Designing a nanobody against a Pseudomonas CUB domain-containing protein

The target is a CUB domain-containing protein from Pseudomonas.

Target sequence: MKSPNAFFEAPFLHNTQSPYIMTYDEFLGGKLRCSVVARYPNKIGETLTFYLIADTPYPSLDIIEIYSEQELWGTNVDRTRFSELEGKQVHAFFVVTRDSTFVGFSAMLRFEILAQ

Starting nanobody, numbered sequentially along the chain: EVQLQASGGGLVQPGGSLRLSCAASGIIFSRYFMSWYRQAPGKQREVVATINIDGVTAYQDSVEGRFTISRDMAKNTVYLQMNSLKPEDTAVYFCNADHEHIVGDEYWGQGTQVTVSS

The predicted pose of the binder on its target:
């Protein structure tokens, strides 16, 4: 029986100056791609869904199919992809499924995206 | 095994145009963001233009409206059309392939020199 509480480390910010603040310039994507990154014992065939929750009408998300044994997987967080998150406090976590069956979920990263 | 072959640089007068090309091999091209970076003498390398796997583009403010990034999925090639060139665009231009999701799965091409001078 698979445990319903498979619990992964929180995702983390990558390429940002602060681990908990994304500056407006970083959000614009000017110099480096800034991302929310999962580190977890992934397996090929799993689906990794990032949720980026903020004061917005609907959750922002990205759905990723795992096809390589590389250890770190992330989703770009920039104004082009997630314009609704500008100036928001964001709660990020990820959920892992396989063949539409729940595998586990992560702890939450809280960070802020600064407005202009 | 992974190769990014950049070409198309040269000497051009202010106001002129150039088209850079970067042919990729050894990667699943559709899974990588393709970008052009440049490095001017005495400056750090900076991103100029990016095109994601869905074809959405982003540009550095100083080139927006003058430069256009595009790609040909059949030829595994990304292009940078550079119009209305200015002396400050003088730099070595590099293409970059960065996996949309796998952190650290990134490749660089050799640079191609662009010189804008009278």
């Amino acid at each position: 029986m698979k445990s319903p509480n498979a619990f992964f480390e929180a995702p983390f910010l990558h390429n940002t100056q602060s681990p908990y603040i994304m500056t407006y310039d970083e959000f614009l994507g000017g110099k480096l791609r800034c991302s929310v990154v999962a580190r977890y014992p992934n397996k090929i065939g799993e689906t990794l869904t990032f949720y980026l929750i903020a004061d917005t009408p609907y959750p922002s998300l990205d759905i990723i199919e795992i096809y390589s044994e590389q250890e770190l997987w992330g989703t770009n967080v920039d104004r082009t992809r997630f314009s609704e998150l500008e100036g928001k406090q964001v709660h990020a976590f990820f959920v892992v499924t396989r063949d539409s069956t729940f595998v586990g979920f992560s702890a939450m990263l809280r960070f802020e995206i600064l407005a202009q | 095994e992974v190769q990014l072959q950049a070409s198309g640089g040269g000497l051009v007068q202010p106001g002129g145009s150039l088209r850079l090309s970067c042919a990729a091999s050894g990667i699943i091209f559709s899974r990588y963001f393709m970008s052009w970076y440049r490095q001017a003498p005495g400056k750090q390398r900076e991103v100029v233009a990016t095109i994601n796997i869905d074809g959405v583009t982003a540009y550095q403010d100083s080139v927006e409206g003058r430069f256009t990034i595009s790609r040909d999925m059949a030829k595994n090639t990304v292009y940078l059309q550079m119009n209305s060139l200015k002396p400050e665009d003088t730099a070595v231009y590099f293409c970059n392939a960065d996996h949309e999701h796998i952190v650290g799965d990134e490749y660089w091409g050799q640079g191609t020199q662009v010189t804008v001078s009278s």

Every structure and binding outcome here is computed, and none has been measured.

1. What does asparagine in place of Asp98, in the binder's CDR3, do? Result: Predicted binding is essentially unchanged, and the starting design remains the parent sequence. Aspartate lies against target Arg33 and forms a salt bridge with it. Neutral asparagine keeps the packing without the bridge, which suggests that the charge pair adds little here.

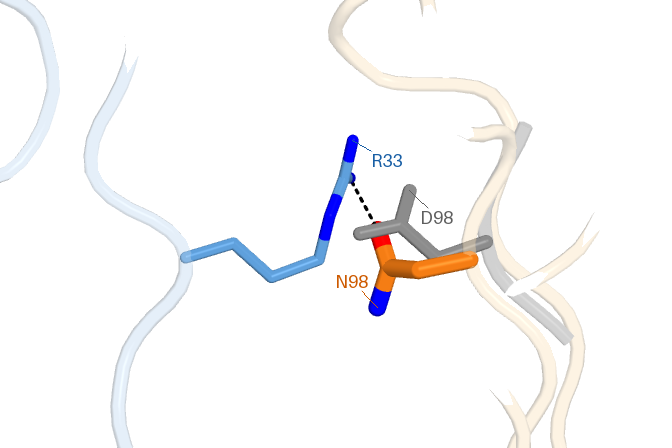
Asparagine (orange) in place of binder Asp98 (gray), with target Arg33 (blue). These views use one predicted model apiece and draw its polar contacts as dashes; the description keeps to bonds found in a majority of the models.

2. How does the binder fare with tyrosine in place of Arg31, in CDR1? Result: The predicted effect is neutral, so the replacement is not kept. Both side chains rest against target Tyr67. An aromatic ring apparently serves this contact about as well as arginine does.

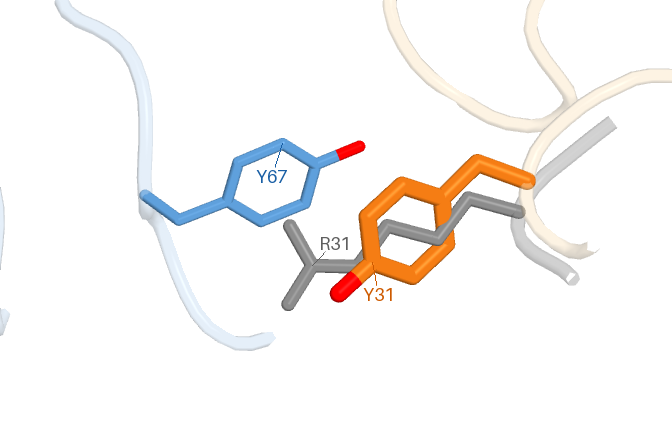
Tyrosine in place of binder Arg31, beside target Tyr67.

3. What follows from isoleucine in place of His101, in CDR3? Result: The modelled interaction gets much weaker, and histidine stays. His101 sits against target Ile64 and Trp73 while its backbone hydrogen-bonds to that of target Gly74. With isoleucine, the binder cannot be placed reliably. A branched aliphatic side chain may fit poorly where a flat, polar ring lies.

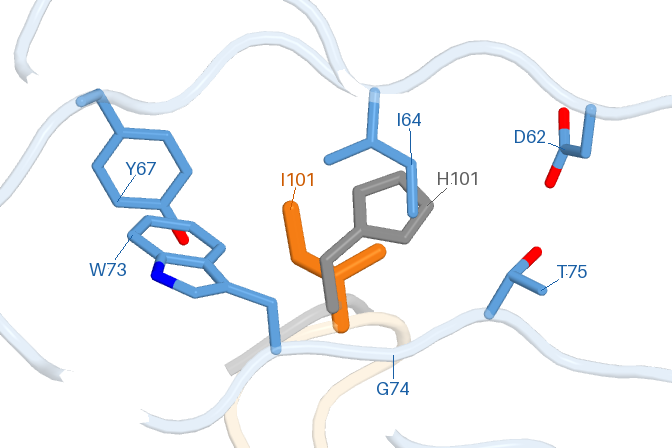
Isoleucine in place of binder His101, with target Asp62, Ile64, Trp73 and Gly74.

4. Does isoleucine in place of Arg31, in CDR1, change anything? Result: This is about as good a predicted binder as the parent sequence, which is retained. Isoleucine still meets target Tyr67. Elsewhere, binder Ala58 gains contact with target Gly30, and binder Val56 leaves target Thr80. Position 31 seems to accept quite different side chains.

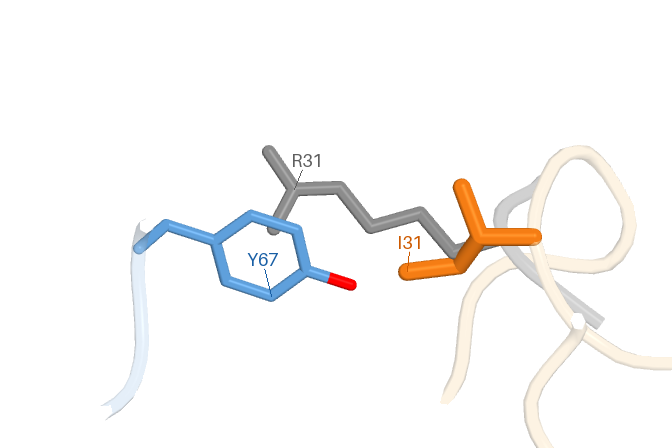
Isoleucine in place of binder Arg31, next to target Tyr67.

5. What happens with leucine in place of Asp98, in CDR3? Result: The replacement is predicted to stabilize the complex and enters the parent sequence. Leucine gives up the salt bridge but still packs against target Arg33. Binder Phe33, Val47 and Thr50 gain contacts with target Arg81, Leu28 and Thr80, respectively. Since removing the charge makes little difference in step 1, the benefit plausibly comes from nonpolar packing along the arginine and closer seating around it.

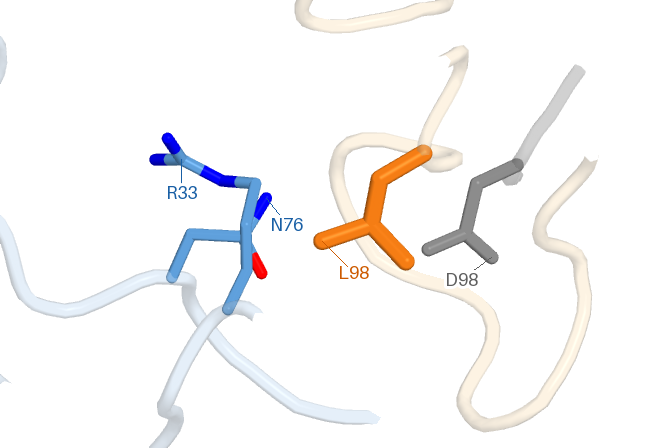
Leucine in place of binder Asp98, with target Arg33 and Asn76.

6. What is the effect of phenylalanine in place of Val103, in CDR3? Result: The predicted effect is strongly negative, so valine is kept. It nestles among target His14, Val37, Leu72 and Trp73, sharing a backbone hydrogen bond with Leu72. The variant yields no dependable binding arrangement, probably because this site lacks room for the ring.

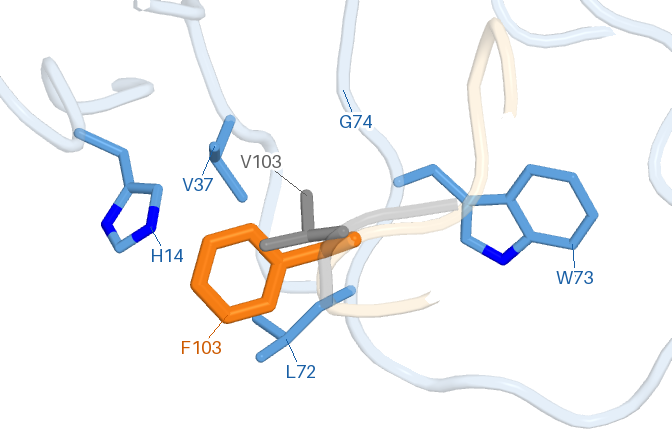
Phenylalanine in place of binder Val103, among target His14, Val37, Leu72 and Trp73.

7. How does glutamate in place of Thr57, in CDR2, compare? Result: It makes a far poorer predicted binder and is dropped. Threonine only grazes target Thr80, yet with glutamate the binder's position becomes uncertain. So slight a contact does not explain the loss.

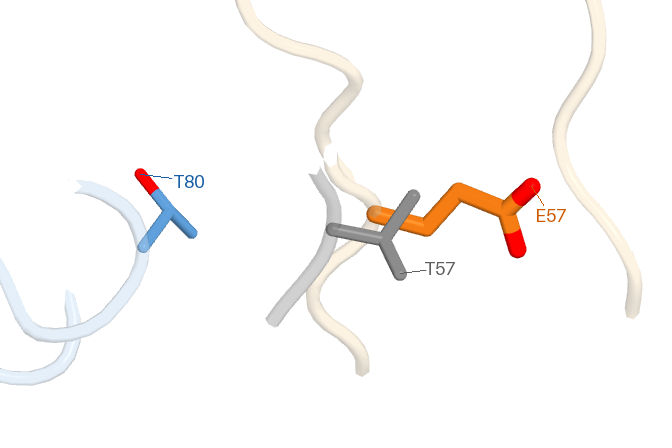
Glutamate in place of binder Thr57, near target Thr80.

8. What comes of leucine in place of Ile53, in CDR2, together with proline in place of Leu98, in CDR3? Result: The pair is predicted to destabilize the complex greatly, and neither is kept. Position 53 loses its faint contact with target Arg81. Proline still meets target Arg33, but the binder shifts and sheds the contacts gained in step 5. Proline may distort the CDR3 backbone, although this step cannot separate the two replacements.

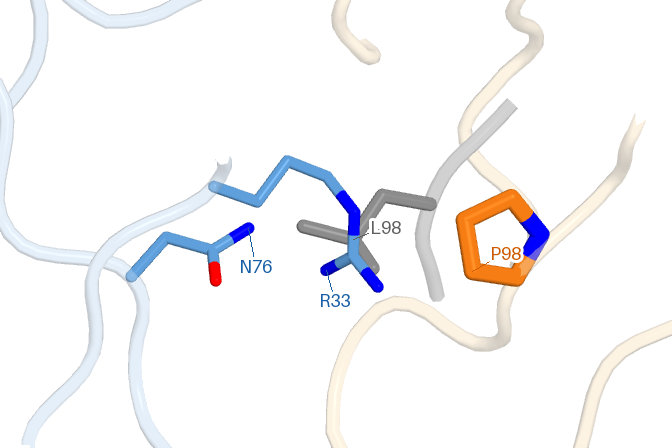
Proline in place of binder Leu98, with target Arg33 and Asn76.

9. What about tyrosine in place of Phe33, in CDR1, together with threonine in place of Ile53, in CDR2? Result: The modelled interaction gets stronger, and both join the parent sequence. Where phenylalanine touches target Arg33, Asn76 and Arg81, tyrosine packs only against Asn76. Threonine makes no lasting contact, but neighbouring binder Asp54 gains a salt bridge to target Arg81. More polar side chains may suit this polar patch, though neither replacement can be credited alone.

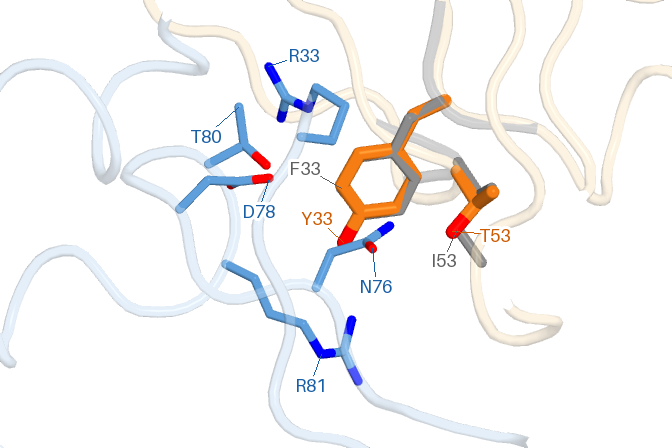
Tyrosine in place of binder Phe33 and threonine in place of Ile53, with target Arg33, Asn76 and Arg81.

10. What does glycine in place of Glu106, in CDR3, bring? Result: The predicted effect is positive, and glycine is carried forward. Glutamate merely brushes target Leu32, and glycine has no persistent partner, but binder Tyr33 now lies against target Arg33. The benefit looks indirect, perhaps from letting the loop settle differently.

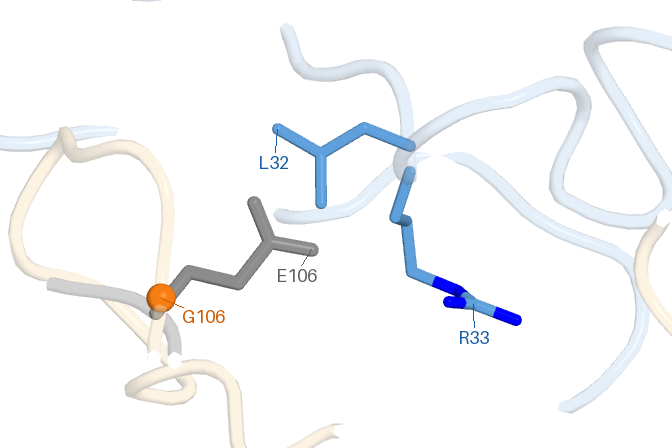
Glycine in place of binder Glu106, with target Leu32 and Arg33.

11. Does aspartate in place of Gly104, in CDR3, matter? Result: The modelled interaction holds about level, and the parent sequence stands. Either residue only skims target Leu32, so the added carboxylate seems to find neither a partner nor an obstacle.

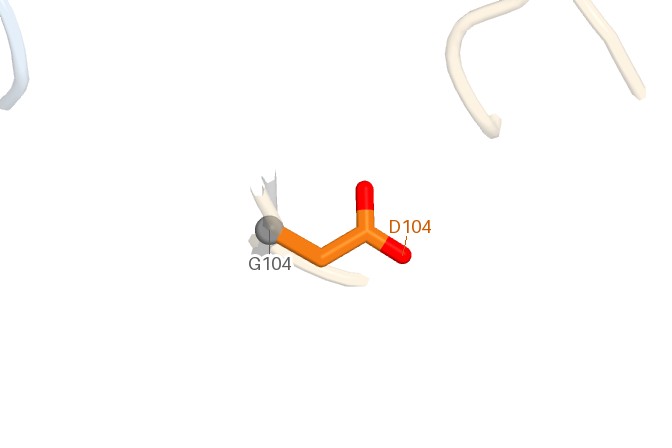
Aspartate in place of binder Gly104, with no target residue near enough to draw.

12. How does the binder respond to asparagine in place of Leu98, in CDR3? Result: It becomes a much poorer predicted binder, so leucine stays. Asparagine keeps the packing against target Arg33 and adds a hydrogen bond to it. However, binder Thr50 loses its own packing and hydrogen bond with that arginine, and binder Arg45 loses its bond to the backbone of target Lys31. A new hydrogen bond can apparently cost more in neighbouring contacts than it supplies.

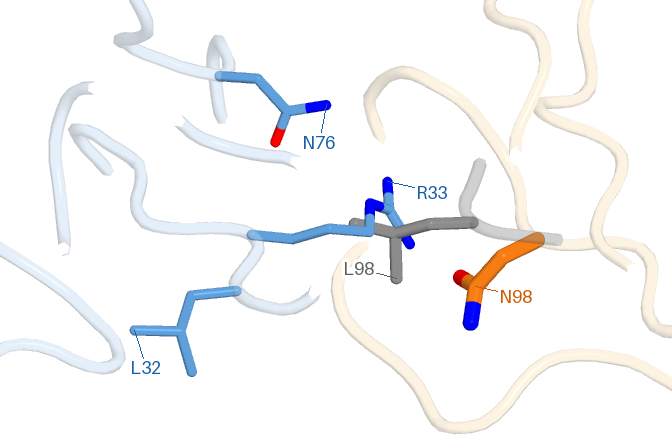
Asparagine in place of binder Leu98, with target Leu32, Arg33 and Asn76.

13. What happens with glutamate in place of Tyr33, in CDR1? Result: The modelled interaction gets far weaker, and tyrosine is retained. In the current parent sequence, tyrosine packs against target Arg33 and Asn76 and hydrogen-bonds to target Arg81. Glutamate instead forms a salt bridge with Arg33 and a hydrogen bond with Asn76. Binder Ala58 reaches target Thr80, but binder Thr50 and Arg45 lose the same contacts as in step 12. Charge pairing seems a poor substitute for the ring.

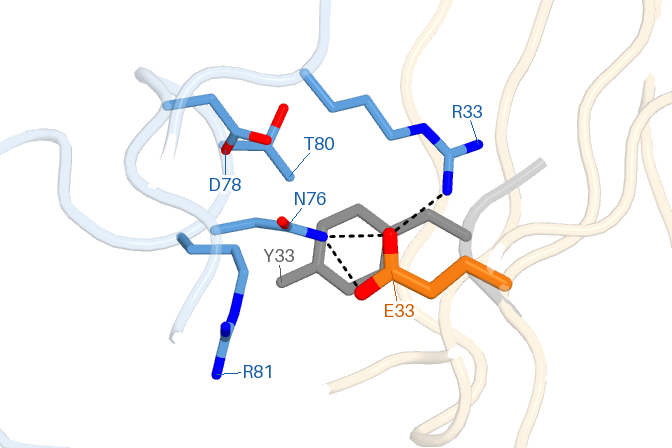
Glutamate in place of binder Tyr33, with target Arg33, Asn76 and Arg81.

14. What does lysine in place of Tyr33, in CDR1, do? Result: It is predicted to destabilize the complex severely and is discarded. No trustworthy bound structure emerges. Lysine removes the ring and would bring positive charge near target Arg33 and Arg81. Because glutamate also fares badly, loss of the ring is the likelier common cause.

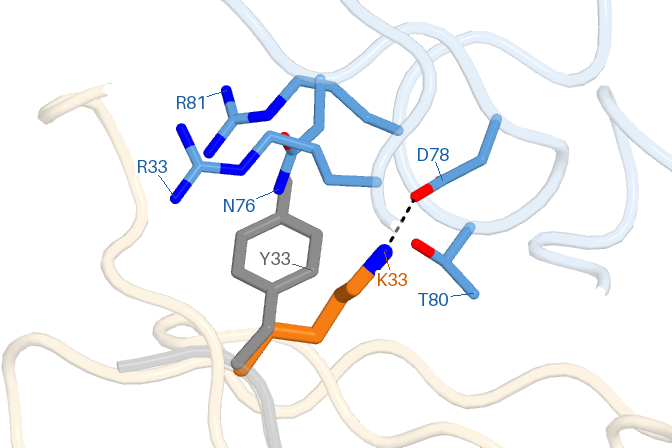
Lysine in place of binder Tyr33, with target Arg33, Asn76 and Arg81.

15. What follows from lysine in place of Arg31, in CDR1, plus arginine in place of Asn52, in CDR2? Result: The predicted effect is sharply negative, and both are dropped. Binder Arg31 packs against and hydrogen-bonds to target Tyr67, which lysine scarcely reaches. Binder Asn52 sits against target Thr80, bonding to its backbone and side chain, whereas arginine forms a salt bridge with target Asp78. The binder moves: its His99 gains packing against target Tyr67, but its framework Tyr37 and Arg45 lose their contacts at target Gly29 and Lys31. Steps 2 and 4 make position 52 the stronger suspect, though it is not tested alone.

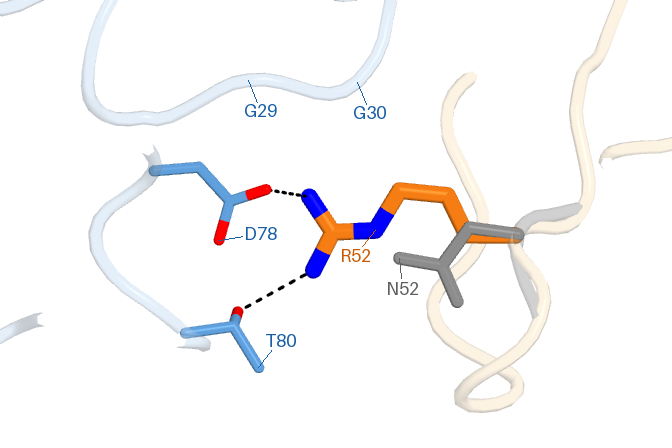
Arginine in place of binder Asn52, with the old binder overlaid on the new pose and target Gly29, Gly30, Asp78 and Thr80 drawn.

16. How does leucine in place of Ser35, in CDR1, fare? Result: The variant is a far poorer predicted binder, and serine stays. Serine lightly touches target Arg33, while leucine makes no consistent contact. Binder Thr50 stops packing against that arginine, and binder Asp61 loses its hydrogen bond to target Gln116. The extra bulk may disturb neighbouring side chains.

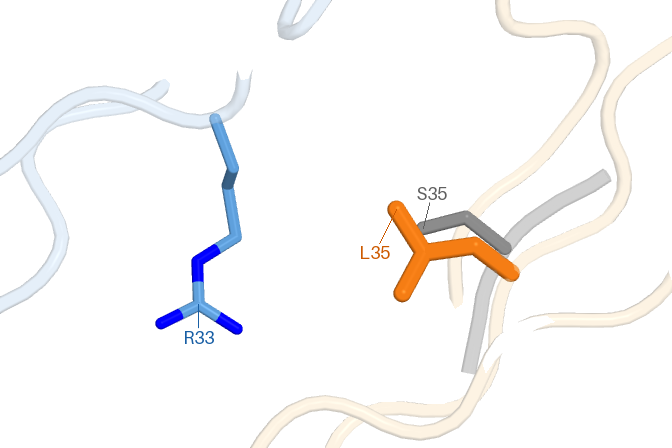
Leucine in place of binder Ser35, near target Arg33.

The best design is the parent sequence from step 10, which differs from the start by Tyr33, Thr53, Leu98 and Gly106. It is a far better predicted binder than the start, with a confidently modelled interface.

Final sequence: EVQLQASGGGLVQPGGSLRLSCAASGIIFSRYYMSWYRQAPGKQREVVATINTDGVTAYQDSVEGRFTISRDMAKNTVYLQMNSLKPEDTAVYFCNALHEHIVGDGYWGQGTQVTVSS

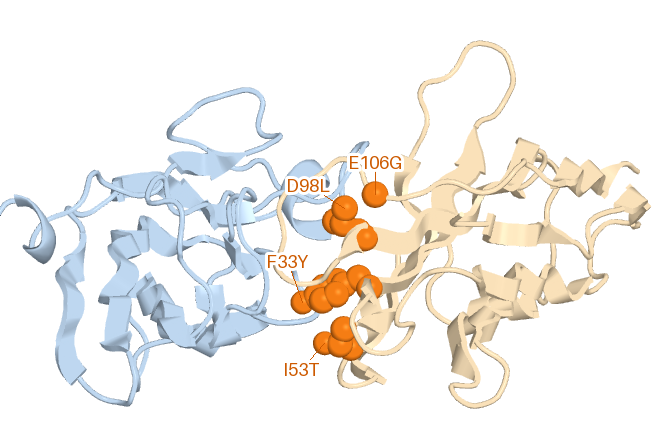
The whole final complex, with the target pale blue, the binder pale orange and the side chains that differ from the start as orange spheres.

The predictions favor packing around target Arg33, with nonpolar leucine at binder position 98 and an aromatic ring at 33, supported by binder Thr50. In CDR3, they favor histidine at 101, against target Asp62, Ile64 and Trp73, and compact valine at 103, both paired with the target backbone. In CDR2, short polar side chains serve well: Asn52 bonds to target Thr80, and Asp54 pairs with target Arg81. Framework Tyr37, Gln44, Arg45 and Val47 extend the interface over target Leu28 to Lys31.

Binder positions 31 and 104 tolerate the single replacements tried, and glycine is favored over glutamate at 106. The predictions argue against charge at 33, asparagine rather than leucine at 98, added bulk at 35 or 103, isoleucine at 101 and glutamate at 57. Proline at 98 and arginine at 52 are suspect, though each appears only in a pair. A new salt bridge or hydrogen bond is not favored when it comes at the expense of the surrounding contacts.